# Substitutions in an antibody Fv against a DUF4258 protein

The starting design is an antibody Fv modelled against a DUF4258 domain-containing protein from a Candidatus Woesearchaeota archaeon.

Target sequence: MHNIHSALLLLKHCTMSKIIITPSFQRKALGRAYHDGLIKNTFCTQKIFGITDQENDTFKLLYQHTTENDLCIACRIQADHIIPITIYPSKRSKRIRNDEH

Starting design: VH: EVQLVESGGGVVQPGRSLRLSCAASGFDLNFNNMHWVRQAPGKGLEWVAVIRFIKDNKYYADSVKGRFTISRDNSKSTLYLQMNNLRAEDTAVYYCARFDFVLTRSRLYFLESFDYWGQGTLVTVSS VL: QSVLTQPPSVSAAPGQKVTISCSGSSSNFRYLGVSWYQQLPGTAPKLLIYDNSPHESGIPDRFSGSKSGTSATLGITGLQTGDEADYYCGTESEDGKAYVFGGGTKLTVL

Folding the sequences together gives this model.
């Protein structure tokens, strides 16, 4: 069972071998032109802007990508492995860091 | 209470080295993007370096690249700036600063603003 | 490398309003979160505004921020002599690896 703290620790020390690309996720990612190399490099090197606990060891992550869009990746964390579920672009303008006011 | 306290500044001759420390308390240094920012006497703020949360990736201003090294020791809650081959233009007050974040029970977002600064430590490079 | 341009100084009388501009040199400026910092004489900078418009906890509502296109603005209403300080805008660099400050604006309250 993971929480935000334990998930961040695992993400902080992420290595390529700890990321498990499933066939289901790979098909969804390739439909958006996101290749395995991009996905693994995102976890291991890109700037993270946010993490949301979605329960059941599932987390939604927001990473830097292009000048107009970040990458949103939903993943399951199982033991010390990261298992991406889906990936999609998120507008940089939606880096909302404080409240709906 | 979040606090950042710099130390290690002083007067040194050009070409010498100096190591600055920033003692952090009230937060977990390990889970933060930490920066050094400097201000030459009578001048504006100049960003110097960052050590990122992810894999402790490090980036530097062009003016210090190859001479300065940022690092941290999480067991001592301390951020460091190793400054080698110091030059007169490195004379400044050096601040450590952290990027802000929003934390709720279910969400954390890293911001791109410095919510806490130390009081600074003066480095003077002169012969 | 991005450049943030601020006027070197502004002034106004107590009780009045002043605005301080921050112009980005890159078209990517519209996607960036702009922060504003106050530096009172002899002190460390203090965060006033983050992410373009929200103010930091404990900052009075008379400080406000906005951004449009390639320009961001800090507004200060009800000026007080204690507002006399240097003000800096800041944002991440275009590649997201560094941080950039404006040159600073000295506010004088006459």
């Amino acid at each position: 069972m993971h929480n935000i703290h334990s998930a961040l620790l695992l993400l902080k020390h992420c290595t390529m071998s700890k990321i498990i690309i499933t066939p289901s996720f790979q098909r969804k990612a390739l439909g958006r032109a996101y290749h395995d190399g991009l996905i693994k490099n995102t976890f291991c090197t890109q700037k993270i802007f946010g993490i949301t606990d979605q329960e059941n060891d599932t987390f939604k992550l927001l990473y830097q990508h292009t000048t107009e869009n970040d990458l949103c990746i939903a993943c399951r964390i199982q033991a010390d492995h990261i298992i991406p579920i889906t990936i999609y672009p998120s507008k940089r303008s939606k880096r909302i860091r404080n409240d709906e006011h | 209470e979040v606090q950042l306290v710099e130390s290690g500044g002083g007067v040194v001759q050009p070409g010498r080295s100096l190591r600055l420390s920033c003692a952090a308390s009230g937060f977990d240094l390990n889970f933060n993007n930490m920066h050094w920012v400097r201000q030459a006497p009578g001048k504006g703020l100049e960003w110097v370096a960052v050590i990122r949360f992810i894999k402790d990736n490090k980036y530097y201003a062009d003016s210090v690249k190859g001479r300065f090294t940022i690092s941290r020791d999480n067991s001592k809650s301390t951020l460091y700036l190793q400054m080698n081959n110091l030059r007169a233009e490195d004379t400044a007050v050096y601040y450590c600063a952290r990027f802000d974040f929003v934390l709720t029970r279910s969400r954390l977002y890293f911001l791109e603003s410095f919510d806490y600064w130390g009081q600074g430590t003066l480095v003077t490079v002169s012969s | 490398q991005s450049v943030l341009t601020q006027p070197p100084s502004v002034s106004a009388a107590p009780g009045q309003k002043v605005t301080i501009s921050c112009s980005g040199s890159s078209s990517n400026f519209r996607y960036l979160g702009v922060s504003w910092y106050q530096q009172l004489p002899g002190t460390a900078p203090k965060l006033l505004i983050y992410d373009n418009s929200p103010h930091e906890s404990g900052i009075p509502d008379r400080f406000s921020g906005s951004k449009s296109g390639t320009s961001a603005t800090l507004g200060i209403t009800g000026l007080q002599t204690g507002d006399e300080a240097d003000y800096y805008c800041g944002t991440e660099s275009e590649d997201g690896k560094a941080y950039v400050f404006g040159g600073g604006t000295k506010l004088t309250v006459l």

Residues are numbered sequentially along each chain, without an antibody numbering scheme, and binder residues are labelled heavy or light.

Heavy CDR-H1 and CDR-H2 rest against the target's helices, around Leu8, Lys12 and Cys44. CDR-H3 runs alongside a target strand, pairing backbone to backbone with Phe49, Ile51 and Asp53. Acidic residues from both chains meet target Lys47, Arg92, Arg95 and Arg97.

Every structure, gain, loss and neutral effect here is a computational estimate, not a measurement. Each mutant is made from and compared with the reference, the best design so far.

## Heavy phenylalanine 53 to tyrosine and heavy leucine 108 to tyrosine

This mutant is strongly disfavored by the calculation. In the reference, heavy Phe53 in CDR-H2 lies against target Leu8, Lys12 and Ile48, while heavy Leu108 in CDR-H3 meets target Ile51. Larger, more polar side chains may fit these greasy surfaces poorly, but the mutant has no reliable pose and the two effects cannot be separated.

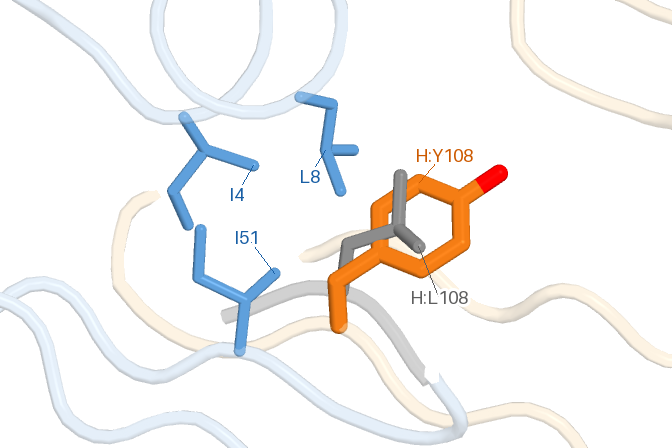
Heavy leucine 108 to tyrosine, with the old side chain gray, the new one orange, and target Ile4, Leu8 and Ile51 blue. Dashes in these pictures mark polar contacts in a single prediction; only those that persist from model to model count as bonds in the text.

## Light tyrosine 50 to asparagine

Predicted affinity falls sharply. Light Tyr50, a framework residue, only grazes target Asn98, yet the mutant cannot be placed with confidence. That contact does not explain the loss; perhaps the ring supports neighbouring binder loops.

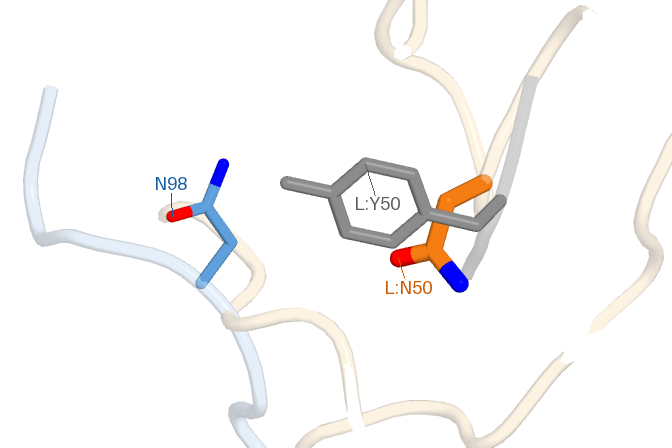
Light tyrosine 50 to asparagine, overlaid on the reference pose near target Asn98.

## Heavy phenylalanine 31 to tryptophan and light glycine 96 to serine

The modelled interface deteriorates badly, leaving no dependable pose. Heavy Phe31 in CDR-H1 sits against target His5, Leu8 and Leu9, where tryptophan may be too bulky. Light Gly96 hardly reaches the target, although replacing a flexible glycine could also disturb CDR-L3.

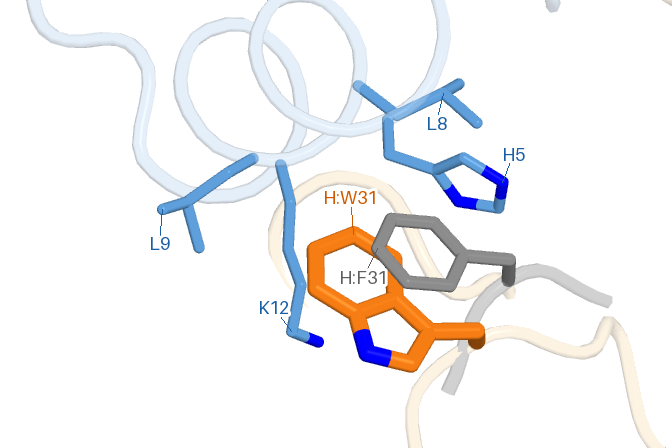
Heavy phenylalanine 31 to tryptophan beside target His5, Leu8, Leu9 and Lys12.

## Heavy lysine 55 to asparagine

This substitution is predicted to boost binding, and the mutant becomes the reference. Both residues at this CDR-H2 position hydrogen-bond to the backbone of target Lys12 and Cys14. Where lysine leans on target Cys44, asparagine bonds to its backbone, as heavy Asn57 now does too. Farther off, heavy Arg107 gains a salt bridge with target Glu100, and heavy Ile54 leaves target Thr45. A short amide may suit this exposed backbone better than lysine does, though the new bonds need not be the cause.

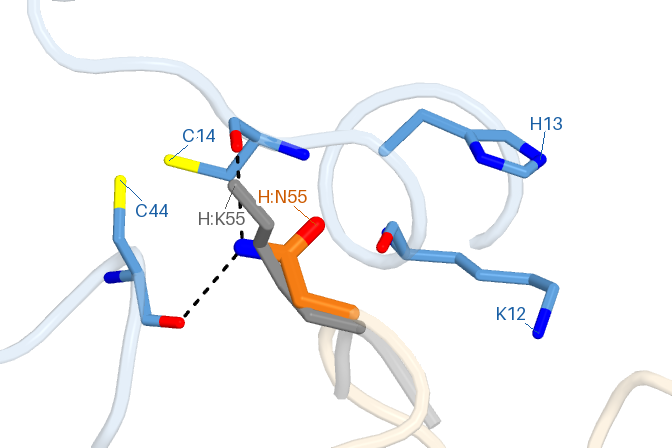
Heavy lysine 55 to asparagine beside target Lys12, Cys14 and Cys44.

## Heavy glutamate 112 to glycine and light tyrosine 31 to arginine

The pair is expected to reduce affinity greatly, and its placement is uncertain. Heavy Glu112 in CDR-H3 forms salt bridges with target Lys47 and Arg95, and light Tyr31 in CDR-L1 rests on target Glu68 and Arg92. Removing an acid while adding a base probably suits this largely positive surface poorly.

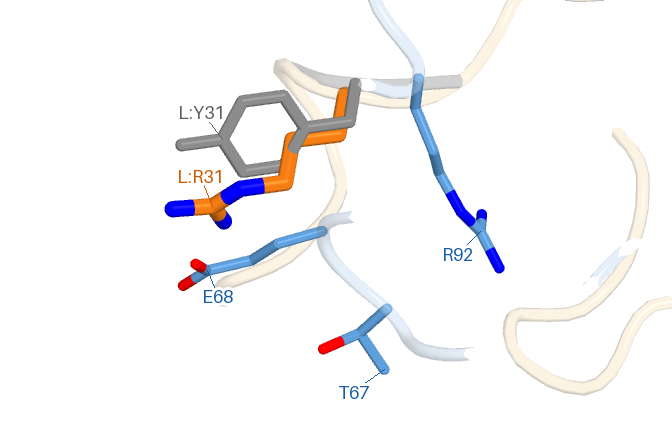
Light tyrosine 31 to arginine, overlaid on the reference pose near target Thr67, Glu68 and Arg92.

## Heavy leucine 108 to methionine and light tyrosine 50 to phenylalanine

Predicted affinity falls steeply. In this reference, heavy Leu108 pairs with target Ile51 through its backbone, and light Tyr50 has no consistent partner on the target. Methionine could make the same backbone bond, so the contacts do not explain why such conservative substitutions leave no trustworthy pose.

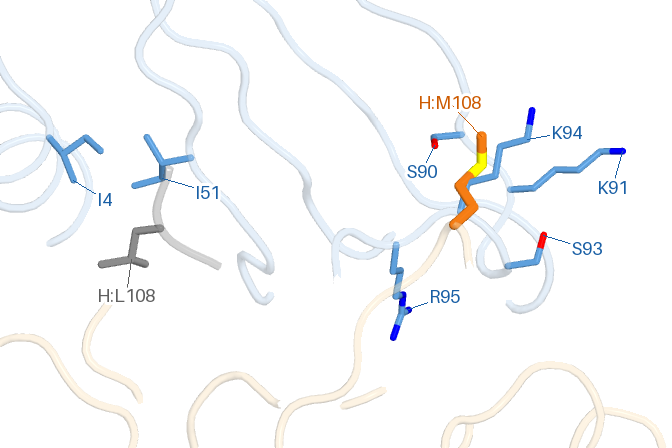
Heavy leucine 108 to methionine, overlaid on the reference pose with target Ile4, Ile51, Lys94 and Arg95.

## Heavy phenylalanine 31 to tryptophan and heavy leucine 108 to tryptophan

The calculation heavily disfavors this mutant and cannot settle its position. One tryptophan replaces the ring against target His5, Leu8 and Leu9; the other falls where CDR-H3 pairs with target Ile51. Crowding is plausible at either site, but neither tryptophan is tested alone.

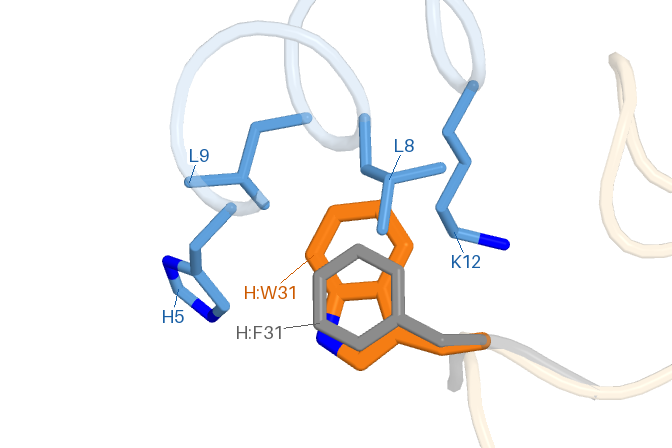
Heavy phenylalanine 31 to tryptophan, overlaid on the reference pose near target His5, Leu8 and Leu9.

## Heavy asparagine 55 to serine and light asparagine 28 to histidine

The modelled interface deteriorates. Heavy Ser55 keeps the bonds to target Lys12 and Cys44 but loses Cys14, perhaps for lack of reach. Light His28 in CDR-L1 only brushes target Thr67, as asparagine does. Among other losses, light Glu92 gives up its salt bridge with target Arg95, so the cause may not be local.

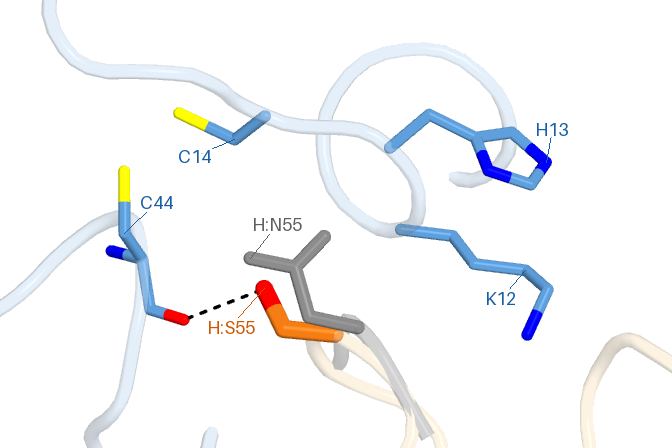
Heavy asparagine 55 to serine beside target Lys12, Cys14 and Cys44.

## Heavy tyrosine 109 to valine

This single substitution is predicted to diminish binding severely. In the reference, heavy Tyr109 of CDR-H3 lies on target Ile96 and Arg97 and hydrogen-bonds to the backbone of Asn98. Valine offers neither the broad ring nor the hydroxyl, which probably explains why no convincing pose remains.

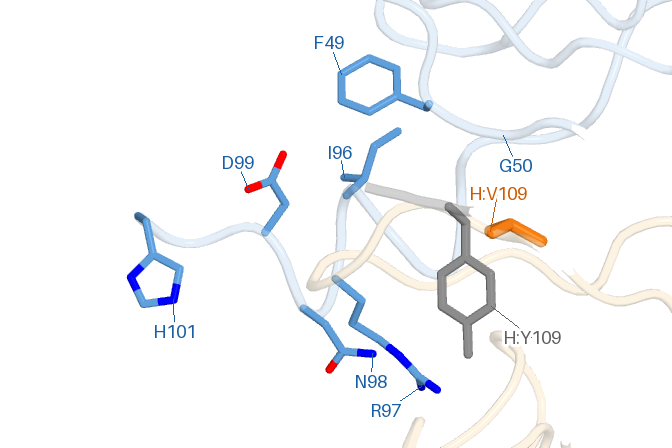
Heavy tyrosine 109 to valine among target Phe49, Ile96, Arg97 and Asn98.

## Light tyrosine 31 to arginine and light tyrosine 50 to serine

Predicted affinity falls far below that of the reference, with no secure placement. The mutant lacks the light Tyr31 ring that covers target Glu68 and Arg92. Light Tyr50 makes no steady target contact, but the earlier asparagine result suggests that losing its ring could be costly in itself.

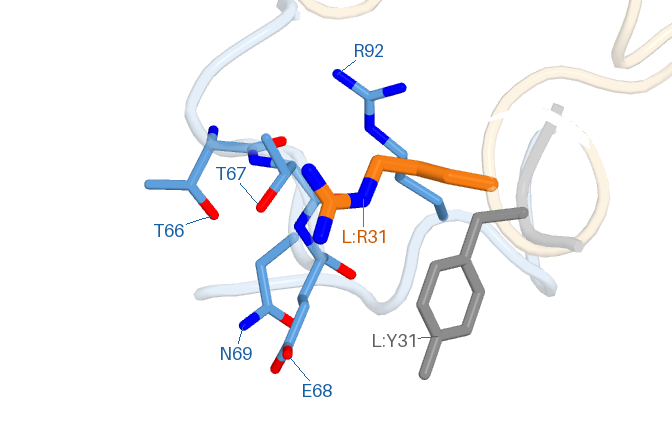
Light tyrosine 31 to arginine, overlaid on the reference pose near target Thr67, Glu68 and Arg92.

## Heavy arginine 107 to serine and heavy phenylalanine 110 to histidine

These CDR-H3 substitutions are expected to reduce affinity. Heavy Ser107 trades the salt bridge with target Glu100 for contact with Thr52. Heavy His110 still pairs with and leans on target Phe49 but no longer covers Ile48, so a smaller, more polar ring may bury this patch less well. Other contacts also lapse, including heavy Tyr109 against target Ile96.

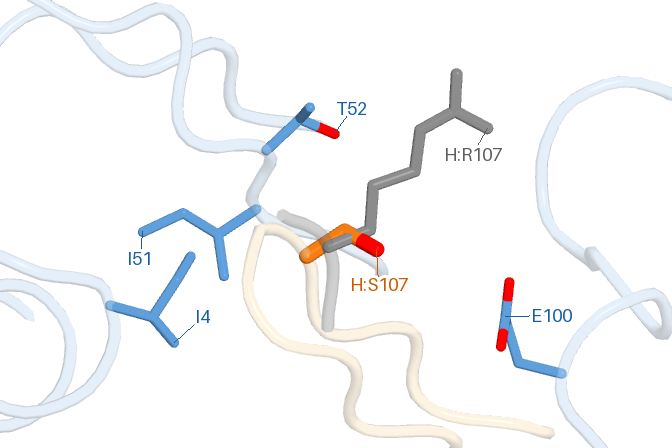
Heavy arginine 107 to serine near target Ile51, Thr52 and Glu100.

## Heavy serine 106 to arginine and light aspartate 95 to glutamine

Predicted affinity rises, and both substitutions join the reference. Heavy Arg106 in CDR-H3 keeps the backbone pairing with target Asp53 and reaches Glu55 to form a salt bridge. Light Gln95 in CDR-L3 retains the backbone bond to target Gln64. The new charge pair is a plausible cause, though it is not tested alone. The gain comes despite lost salt bridges from light Asp51 to target Arg97 and from light Glu92 to target Lys47.

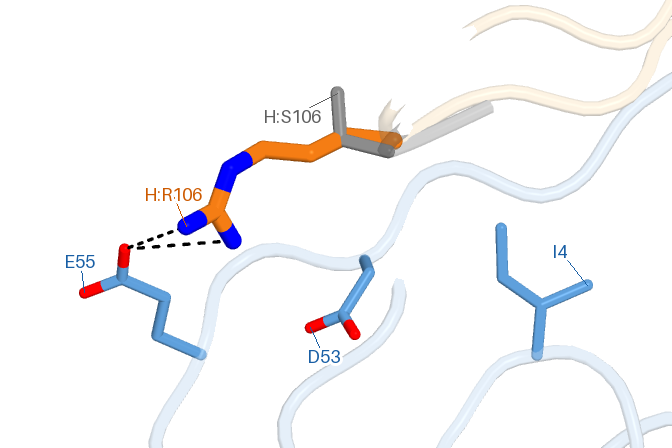
Heavy serine 106 to arginine beside target Ile4, Asp53 and Glu55.

## Heavy aspartate 56 to glutamine and light tyrosine 31 to arginine

This pair is strongly disfavored by the calculation, which finds no firm pose. Neutral glutamine cannot reproduce the CDR-H2 salt bridge from heavy Asp56 to target Lys12. Light Tyr31, meanwhile, rests on target Thr67 and hydrogen-bonds to Glu68. Every mutant with light Arg31 fares badly, but always alongside another substitution.

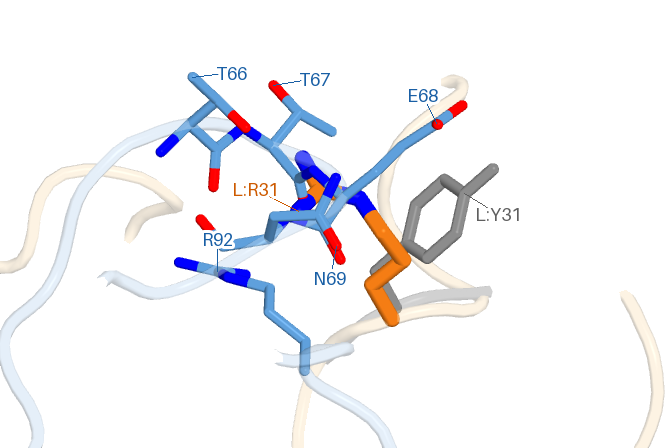
Light tyrosine 31 to arginine, overlaid on the reference pose near target Thr67, Glu68 and Arg92.

## Heavy asparagine 33 to tyrosine and heavy arginine 107 to threonine

The modelled interface improves, making this mutant the reference. Heavy Asn33 in CDR-H1 scarcely reaches target Lys47, whereas tyrosine lies against it and hydrogen-bonds to the backbone of Ile48. Heavy Thr107 only skims target Thr52, on which arginine rests. The tyrosine's reach seems the likelier benefit, although the substitutions are not separated. Some packing is lost, from heavy Phe110 on target Ile48 and from heavy Glu112 on target Lys47 and Phe49.

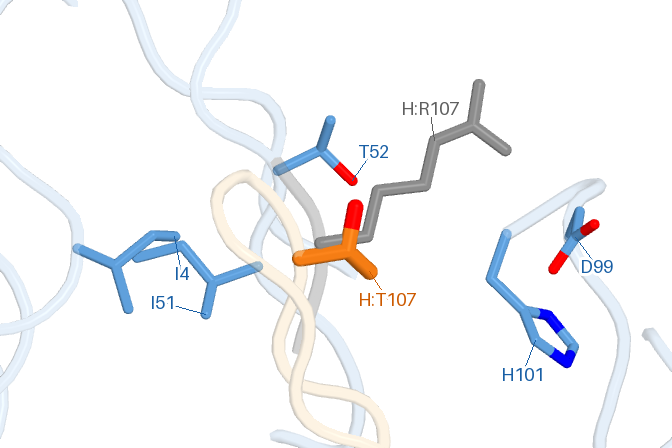
Heavy arginine 107 to threonine near target Ile4, Ile51 and Thr52.

## Heavy leucine 108 to isoleucine and heavy tyrosine 109 to arginine

Together these are predicted to diminish binding greatly, and the pose becomes unreliable. In the reference, heavy Leu108 touches target Leu8 and Ile51. Heavy Tyr109 now sits among target Phe49, Arg95 and His101, bonding to Ser93 and the Lys94 backbone. Arginine may be repelled in these basic surroundings, and isoleucine's branching could disturb the fit next door.

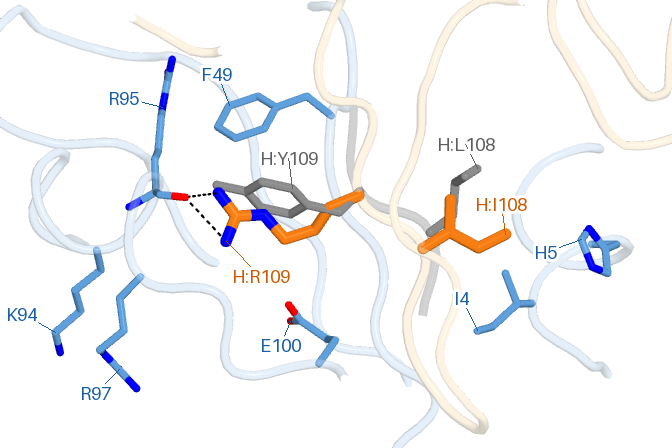
Heavy leucine 108 to isoleucine and tyrosine 109 to arginine, with target Ile4, Phe49, Lys94 and Arg95.

## Light proline 54 to lysine

Predicted affinity is essentially unchanged, so the reference stays. Light Pro54 in CDR-L2 rests on target Ile96, while lysine instead bonds to the backbone of Arg97 and lies against Asn98. The exchange appears to be an even one.

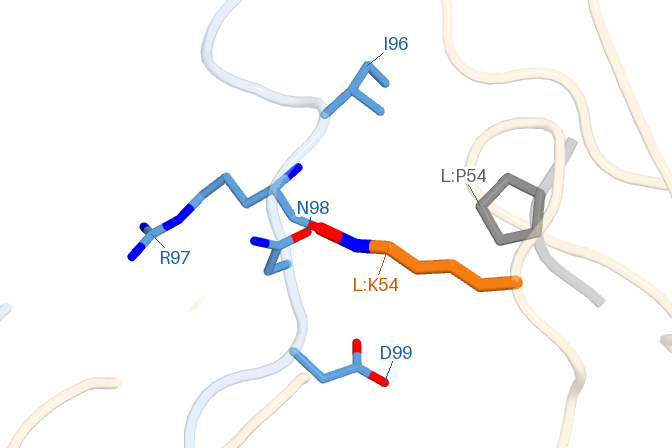
Light proline 54 to lysine beside target Ile96, Arg97 and Asn98.

## Heavy asparagine 55 to arginine

The calculation rates this mutant about level with the reference, and asparagine is kept. Heavy Arg55 preserves the backbone pairing with target Lys12 and leans on Cys44, but lacks the hydrogen bonds to Cys14 and Cys44. Heavy Phe53 loses its packing against target Lys12, while light Asp51 regains its salt bridge with target Arg97, possibly in compensation. Neither length nor positive charge alone, then, explains lysine's poorer showing here.

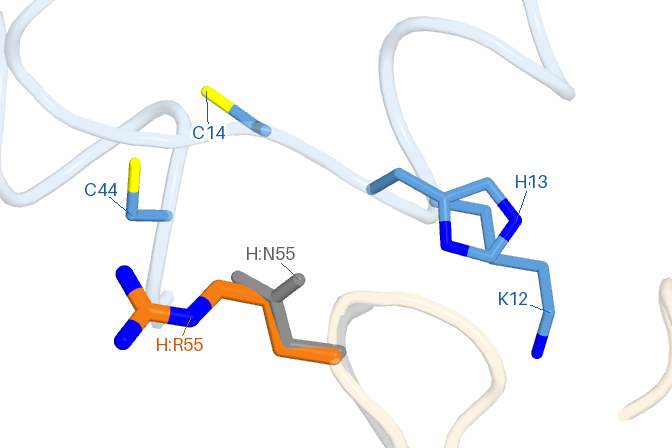
Heavy asparagine 55 to arginine beside target Lys12, Cys14 and Cys44.

## Heavy tyrosine 33 to leucine and heavy phenylalanine 101 to leucine

The modelled interface deteriorates drastically, with no credible pose. Leucine's side chain cannot replace the hydrogen bond from heavy Tyr33 to target Ile48. Heavy Phe101 bonds to target Arg97 through its own backbone, so any role for its ring may lie in shaping CDR-H3. Either loss could be responsible.

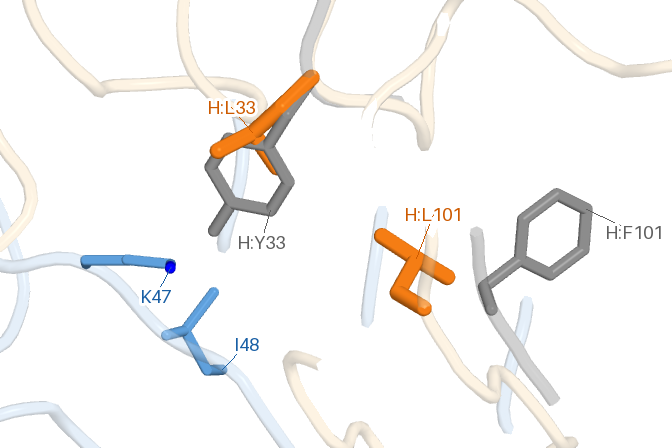
Heavy tyrosine 33 to leucine and phenylalanine 101 to leucine, overlaid on the reference pose near target Lys47 and Ile48.

## The final design

The best design carries heavy Tyr33, Asn55, Arg106 and Thr107 with light Gln95, and the calculation favors it over the start by a wide margin.

Final sequence: VH: EVQLVESGGGVVQPGRSLRLSCAASGFDLNFNYMHWVRQAPGKGLEWVAVIRFINDNKYYADSVKGRFTISRDNSKSTLYLQMNNLRAEDTAVYYCARFDFVLTRRTLYFLESFDYWGQGTLVTVSS VL: QSVLTQPPSVSAAPGQKVTISCSGSSSNFRYLGVSWYQQLPGTAPKLLIYDNSPHESGIPDRFSGSKSGTSATLGITGLQTGDEADYYCGTESEQGKAYVFGGGTKLTVL

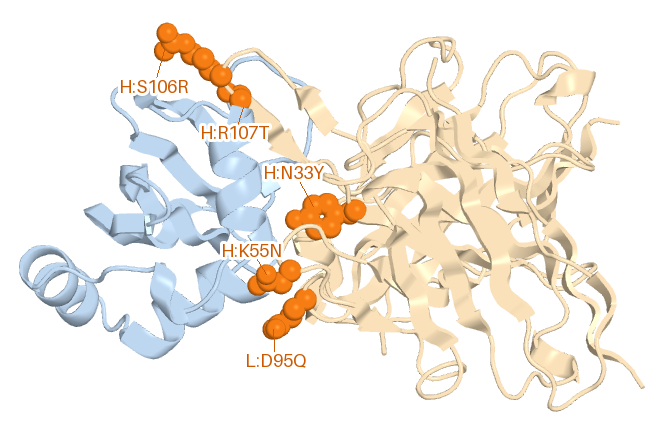
The final complex, with the target pale blue, the binder pale orange and side chains that differ from the start as orange spheres.

## What this target wants from a binder

The predictions favor a CDR-H3 that pairs with the target strand through heavy positions 106, 108 and 110. The preferred side chains are arginine at 106 reaching target Glu55, leucine at 108, and aromatic rings at 109 and 110, with the clearest evidence for heavy Tyr109.

Against the helices, the favored design keeps hydrophobic heavy Phe31, Phe53 and Ile54, with heavy Asp56 countering target Lys12. Heavy position 55 does about equally well with asparagine or arginine, and heavy Tyr33 reaches the backbone of target Ile48. Acidic heavy Glu112 and light Glu92 complement the target's basic patch, while light Tyr31 covers target Glu68.

The predictions argue most directly against shrinking heavy Tyr109 or light Tyr50, even though the latter makes little contact. Larger rings at heavy 31, 53 or 108, arginine at light 31, and loss of the acids at heavy 56 or 112 also look unfavorable, although those warnings rest on paired substitutions.